The binder covers a helical stretch and the neighbouring loop and strand of its target, a UPF0033 domain-containing protein from Alphaproteobacteria. This surface mixes leucines and a proline with charged side chains.

Target sequence: MTESPDLRLDLRGLRCPLPVLRLEATLRAAAPGTRIELSTDDPLAKIDIPHAARQGGHECRCLIDGEVCVFEVTKAEGAP

Starting antibody Fv: VH: QITLKESGPTLVKPTQTLTLTCTFSGFSLTTSYIGVSWIRQPPGKALEWLASISWIDSKLYNPSLKSRLTVTKDTSKNQVVLTMTNMDPVDTATYYCARLDEFLFDYWGQGTLVTVSS VL: DIQMTQSPSSLSTSVGDRVTITCRASQDIVIFLAWYQQKPGKAPKLLIYDATNLQSGVASRFSGSGSGTDFTFTISSLQPEDVATYFCQQDIKLPYTFGQGTKLEIK

All structures and binding outcomes here are computed, not measured. Numbering runs sequentially along each chain. Each variant is built on and compared with the baseline, the best design so far.

## Variant 1

Problem: What happens to binding with Y to L at light-chain position 96?

Solution: Predicted binding deteriorates sharply. The tyrosine only grazes target L14, yet leucine leaves no reliable model of the complex. That slight contact does not explain the loss.

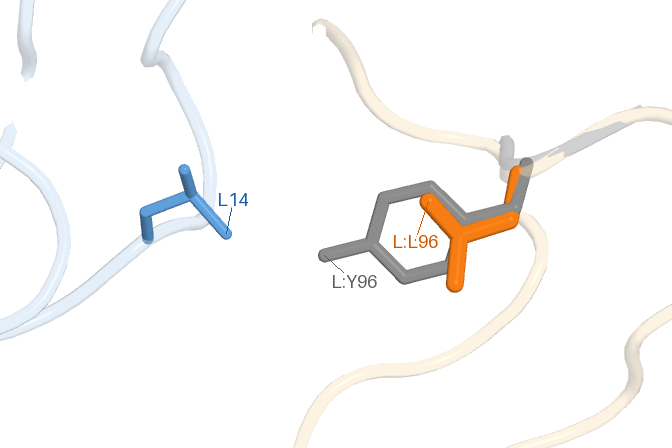
Light-chain Y to L at position 96, overlaid on the earlier pose, with the old side chain gray, the new one orange and target L14 blue. Dashes in these pictures mark polar contacts in a single prediction; the discussion ignores those that don't recur across predictions.

## Variant 2

Problem: Will the target be bound less tightly after D to E at light-chain position 91?

Solution: Yes, less tightly, by prediction. Aspartate makes a salt bridge and a backbone hydrogen bond to target R22. Glutamate keeps the charge but docking becomes uncertain, suggesting that length matters.

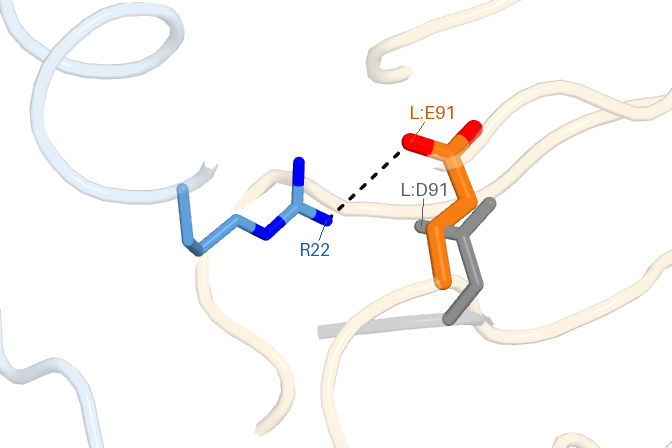
Light-chain D to E at position 91, beside target R22.

## Variant 3

Problem: Is F to D at heavy-chain position 103 better, worse or a tie?

Solution: Far worse, as modelled. Phenylalanine rests against target L18 and R22, while the variant finds no dependable placement. A small acid probably cannot replace that hydrophobic surface.

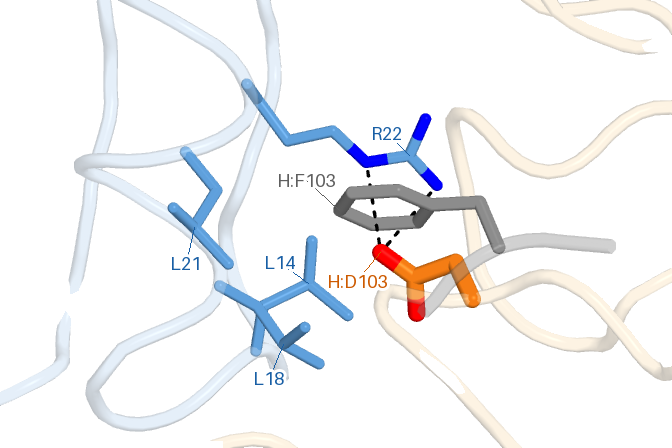
Heavy-chain F to D at position 103, with target L14, L18, L21 and R22.

## Variant 4

Problem: Which word describes the binding consequence of E to G at heavy-chain position 102?

Solution: Decline, predicted to be steep. Glutamate only brushes target L18 and L21, which hardly explains why the variant lacks a convincing pose. Glycine may loosen the CDR-H3 loop.

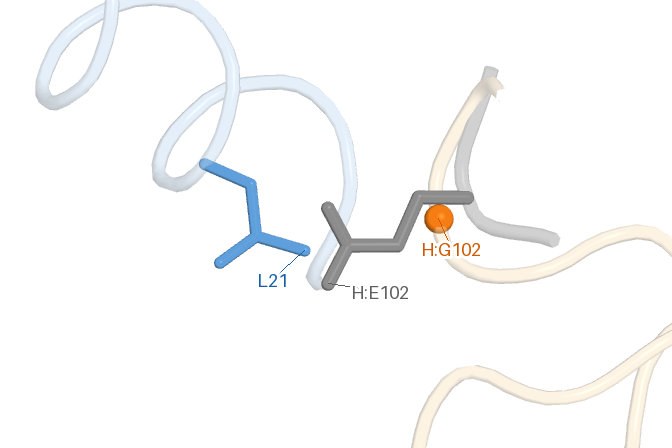
Heavy-chain E to G at position 102, near target L21.

## Variant 5

Problem: Would you expect heavy-chain W to I at position 55 and F to Q at position 103 to help engagement?

Solution: No, they are expected to hinder it greatly. Tryptophan lies against target P17, and phenylalanine against target L18 and R22. Without both rings, docking is unreliable, though neither mutation can be blamed alone.

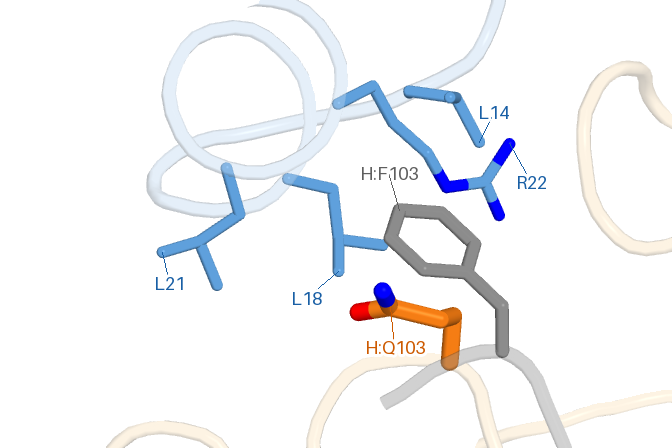
Heavy-chain F to Q at position 103, with target L14, L18, L21 and R22.

## Variant 6

Problem: What happens with S to F at heavy-chain position 54 and F to Y at light-chain position 32?

Solution: Predicted binding improves greatly, and this becomes the baseline. Where serine has no steady contact, heavy-chain F54 covers target P17 and L18, a plausible hydrophobic match. Light-chain Y32 keeps target R22 but gives up A25 and T26.

The pose also shifts. Heavy-chain Y33 trades target P17 for a hydrogen bond to E24, heavy-chain W55 and I56 gain target L21 and P17 respectively, and heavy-chain L60 leaves target G13 and L14. Neither mutation earns sole credit.

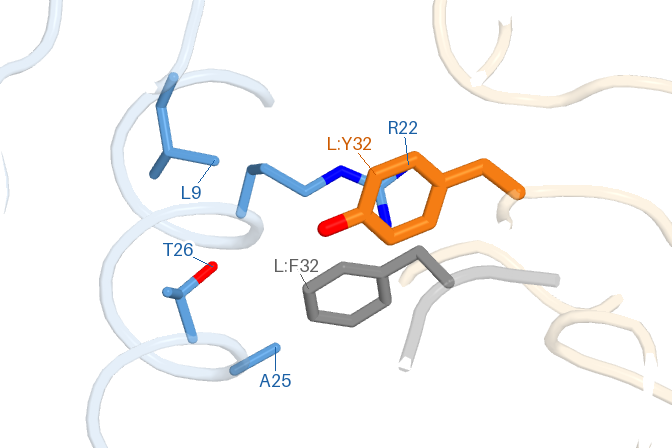
Light-chain F to Y at position 32, with target L9, R22, A25 and T26.

## Variant 7

Problem: Will the target be held less tightly after Y to W at light-chain position 96?

Solution: No, about equally tightly in the prediction. The larger ring turns a glancing touch on target L18 into packing without evident benefit, so the baseline keeps tyrosine.

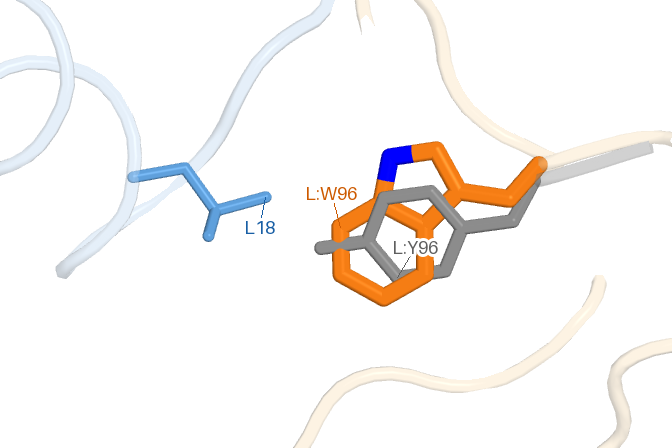
Light-chain Y to W at position 96, beside target L18.

## Variant 8

Problem: Is S to R at heavy-chain position 32, with Y to W at light-chain position 96, better, worse or a tie?

Solution: Better, as computed, and both mutations carry forward. Arginine forms a salt bridge with target E24, where serine has no lasting contact. Tryptophan again meets target L18, but since it ties alone, the arginine probably supplies the gain.

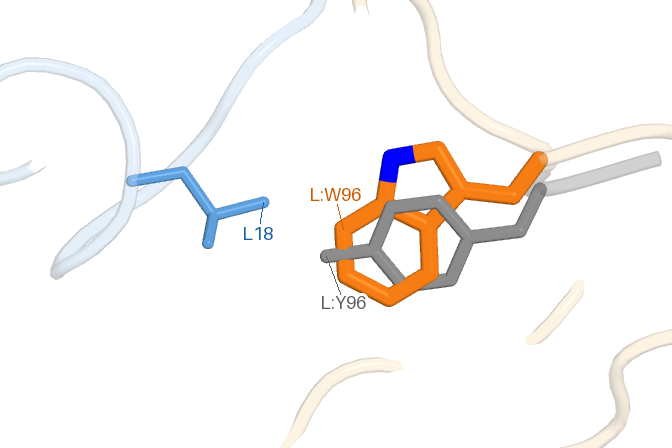
Light-chain Y to W at position 96, with target L18.

## Variant 9

Problem: What follows from E to N at heavy-chain position 102?

Solution: Decline, and a large predicted one. In this baseline, glutamate forms a salt bridge with target R28. Neutral asparagine merely skims target L21 and A25. Heavy-chain Y33 gains packing against target E24, apparently too little to replace the charge pair.

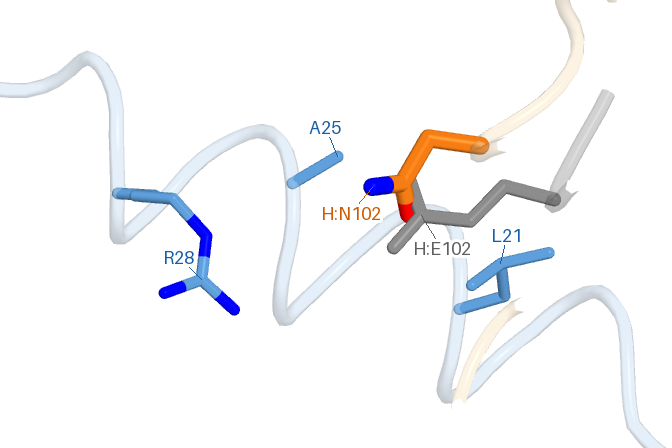
Heavy-chain E to N at position 102, with target L21, A25 and R28.

## Variant 10

Problem: Should light-chain Y to F at position 32 and L to V at position 94 help engagement?

Solution: No, modelled binding suffers badly. Phenylalanine keeps target R22 and adds T26, but the shorter valine scarcely reaches target L14, whereas leucine contacts both L14 and L18.

Heavy-chain I56 gains target C16 and light-chain V30 gains target L7. However, heavy-chain F54 loses target P17, light-chain W96 loses target L18, and light-chain K93 loses its hydrogen bond to target R12. The damage seems distributed, and either mutation could contribute.

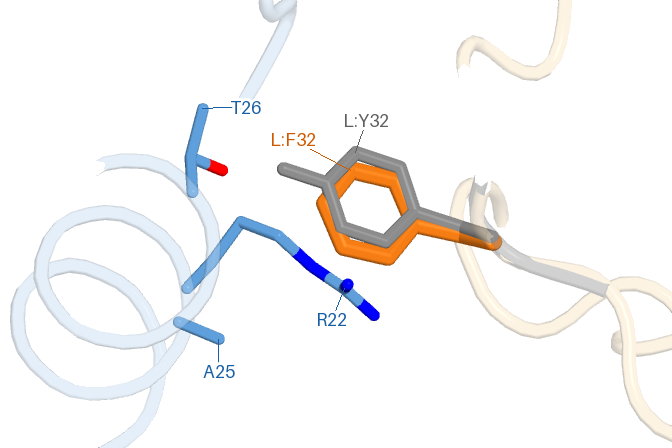
Light-chain Y to F at position 32, with the old binder overlaid on the new pose near target R22, A25 and T26.

## Variant 11

Problem: What happens with I to L at heavy-chain position 56 and W to L at light-chain position 96?

Solution: Predicted binding deteriorates severely. Isoleucine contacts target P17 and tryptophan contacts target L18, while the variant has no trustworthy pose. Variant 1 makes the lost ring a suspect, but the effects are not separated here.

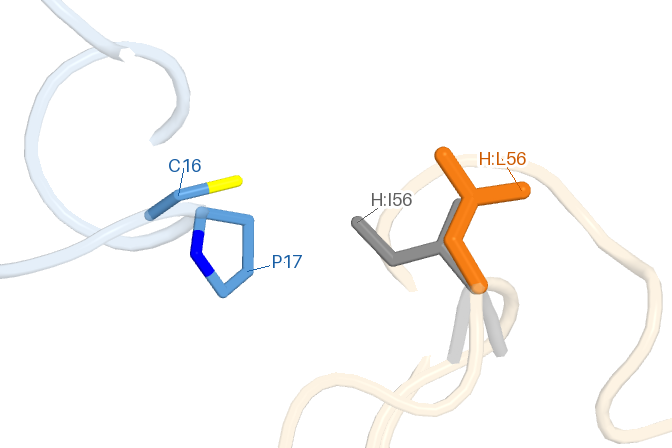
Heavy-chain I to L at position 56, with target C16 and P17.

## Variant 12

Problem: Will this baseline bind less tightly after F to D at heavy-chain position 103?

Solution: Yes, far less tightly, by prediction. The ring now spans target L18, L21 and R22, and aspartate yields no credible complex. The leucines likely make a poor setting for a charge, despite the nearby arginine.

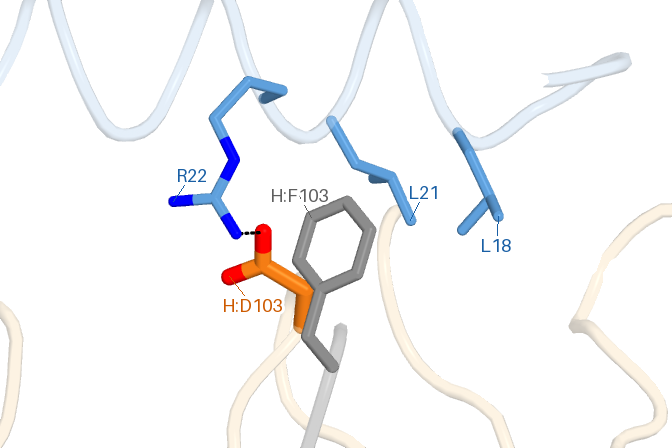
Heavy-chain F to D at position 103, with target L18, L21 and R22.

## Variant 13

Problem: How would you tag light-chain D to E at position 91 with L to F at position 94: better, worse or tie?

Solution: Much worse, as modelled. Phenylalanine preserves leucine's contacts with target L14 and L18. Glutamate keeps the backbone hydrogen bond to target R22 but loses the salt bridge, and light-chain K93 loses its hydrogen bond to target R12. Disturbed polar geometry would fit variant 2, though either mutation may be responsible.

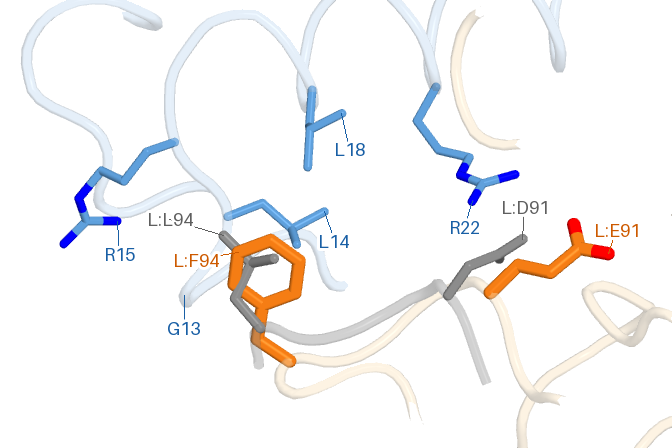
Light-chain D to E at position 91 and L to F at position 94, with target L14, L18 and R22.

## Variant 14

Problem: Which word sums up R to S at heavy-chain position 32 with K to P at light-chain position 93?

Solution: Decline, computed to be large. Serine forfeits the salt bridge to target E24. Lysine, despite sitting near the like charge of target R12, hydrogen-bonds to its backbone and pairs with target D10. Proline instead rests on target G13, to which light-chain L94 gains a backbone hydrogen bond. The lost polar contacts together probably outweigh these gains.

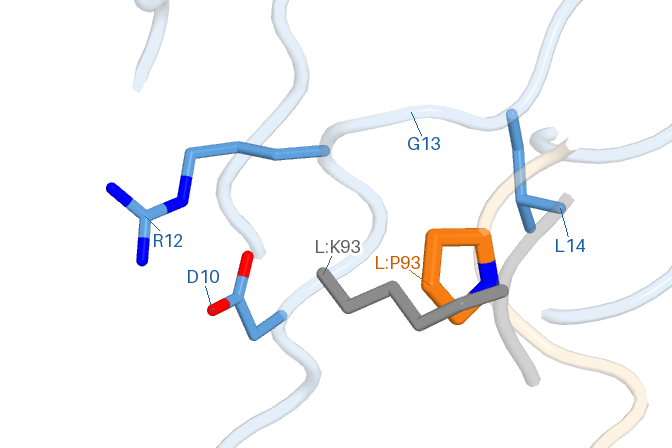
Light-chain K to P at position 93, with target D10, R12, G13 and L14.

## Variant 15

Problem: Would you expect I to D at light-chain position 92 to help engagement?

Solution: Yes, it is predicted to help, and it joins the baseline. Isoleucine only brushes target D10, L11, L14 and R22. Aspartate makes a salt bridge and a backbone hydrogen bond to that arginine, likely a better use of the position. Light-chain L94 also gains a backbone hydrogen bond with target G13 and packing against R15.

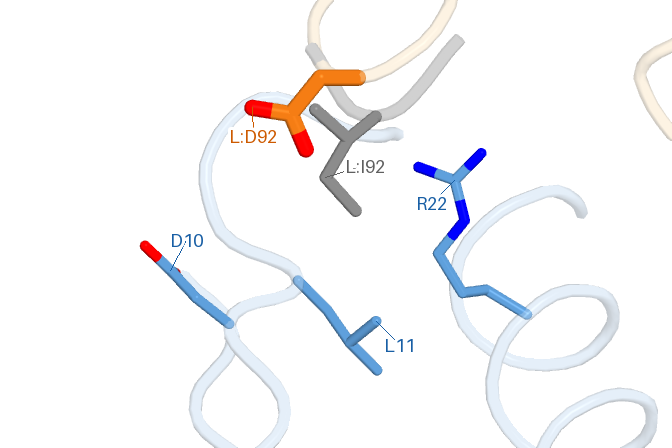
Light-chain I to D at position 92, with target D10, L11 and R22.

## Variant 16

Problem: What happens with heavy-chain R to G at position 32 and F to D at position 103?

Solution: Expected binding falls sharply. The mutations remove the partner of target E24 and the ring covering target L14, L18, L21 and R22, leaving no reliable pose. The aspartate is damaging alone in earlier baselines, so glycine's share is unclear.

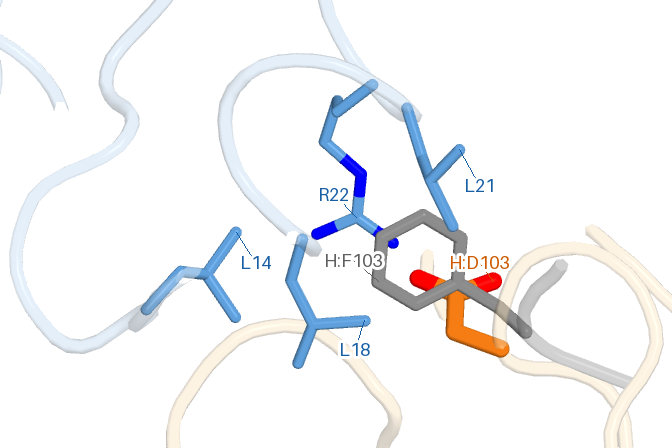
Heavy-chain F to D at position 103, overlaid on the earlier pose with target L14, L18, L21 and R22.

## What the target wants

Variant 15 is the best overall, with far better predicted binding than the start. It carries heavy-chain R32 and F54 and light-chain Y32, D92 and W96.

Final sequence: VH: QITLKESGPTLVKPTQTLTLTCTFSGFSLTTRYIGVSWIRQPPGKALEWLASIFWIDSKLYNPSLKSRLTVTKDTSKNQVVLTMTNMDPVDTATYYCARLDEFLFDYWGQGTLVTVSS VL: DIQMTQSPSSLSTSVGDRVTITCRASQDIVIYLAWYQQKPGKAPKLLIYDATNLQSGVASRFSGSGSGTDFTFTISSLQPEDVATYFCQQDDKLPWTFGQGTKLEIK

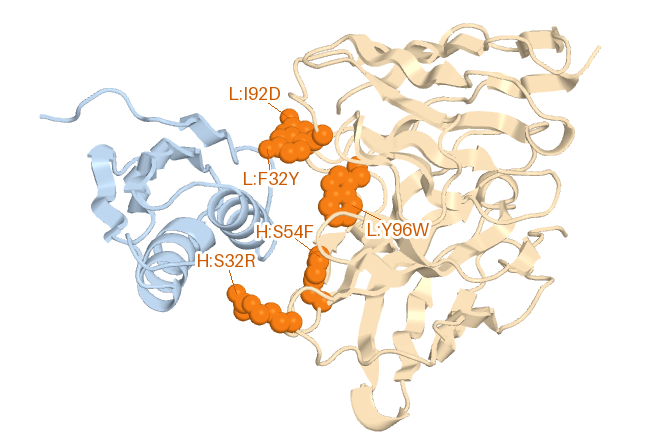
The final complex, with the target pale blue, the binder pale orange and side chains that differ from the start as orange spheres.

The predictions favor a hydrophobic centre over target L14, P17, L18 and L21, supplied by aromatic heavy-chain F54, W55 and F103, light-chain L94, and tyrosine or tryptophan at light-chain position 96. Around it they favor complementary charges: heavy-chain R32 for target E24, heavy-chain E102 for target R28, light-chain K93 for target D10, and the short acids at light-chain positions 91 and 92 for target R22. Support for heavy-chain F54 and W55 and light-chain K93 and L94 comes only from contacts and paired mutations.

They disfavor aspartate at heavy-chain position 103, removing the acid at heavy-chain position 102, lengthening light-chain D91, and replacing the ring at light-chain position 96 with leucine.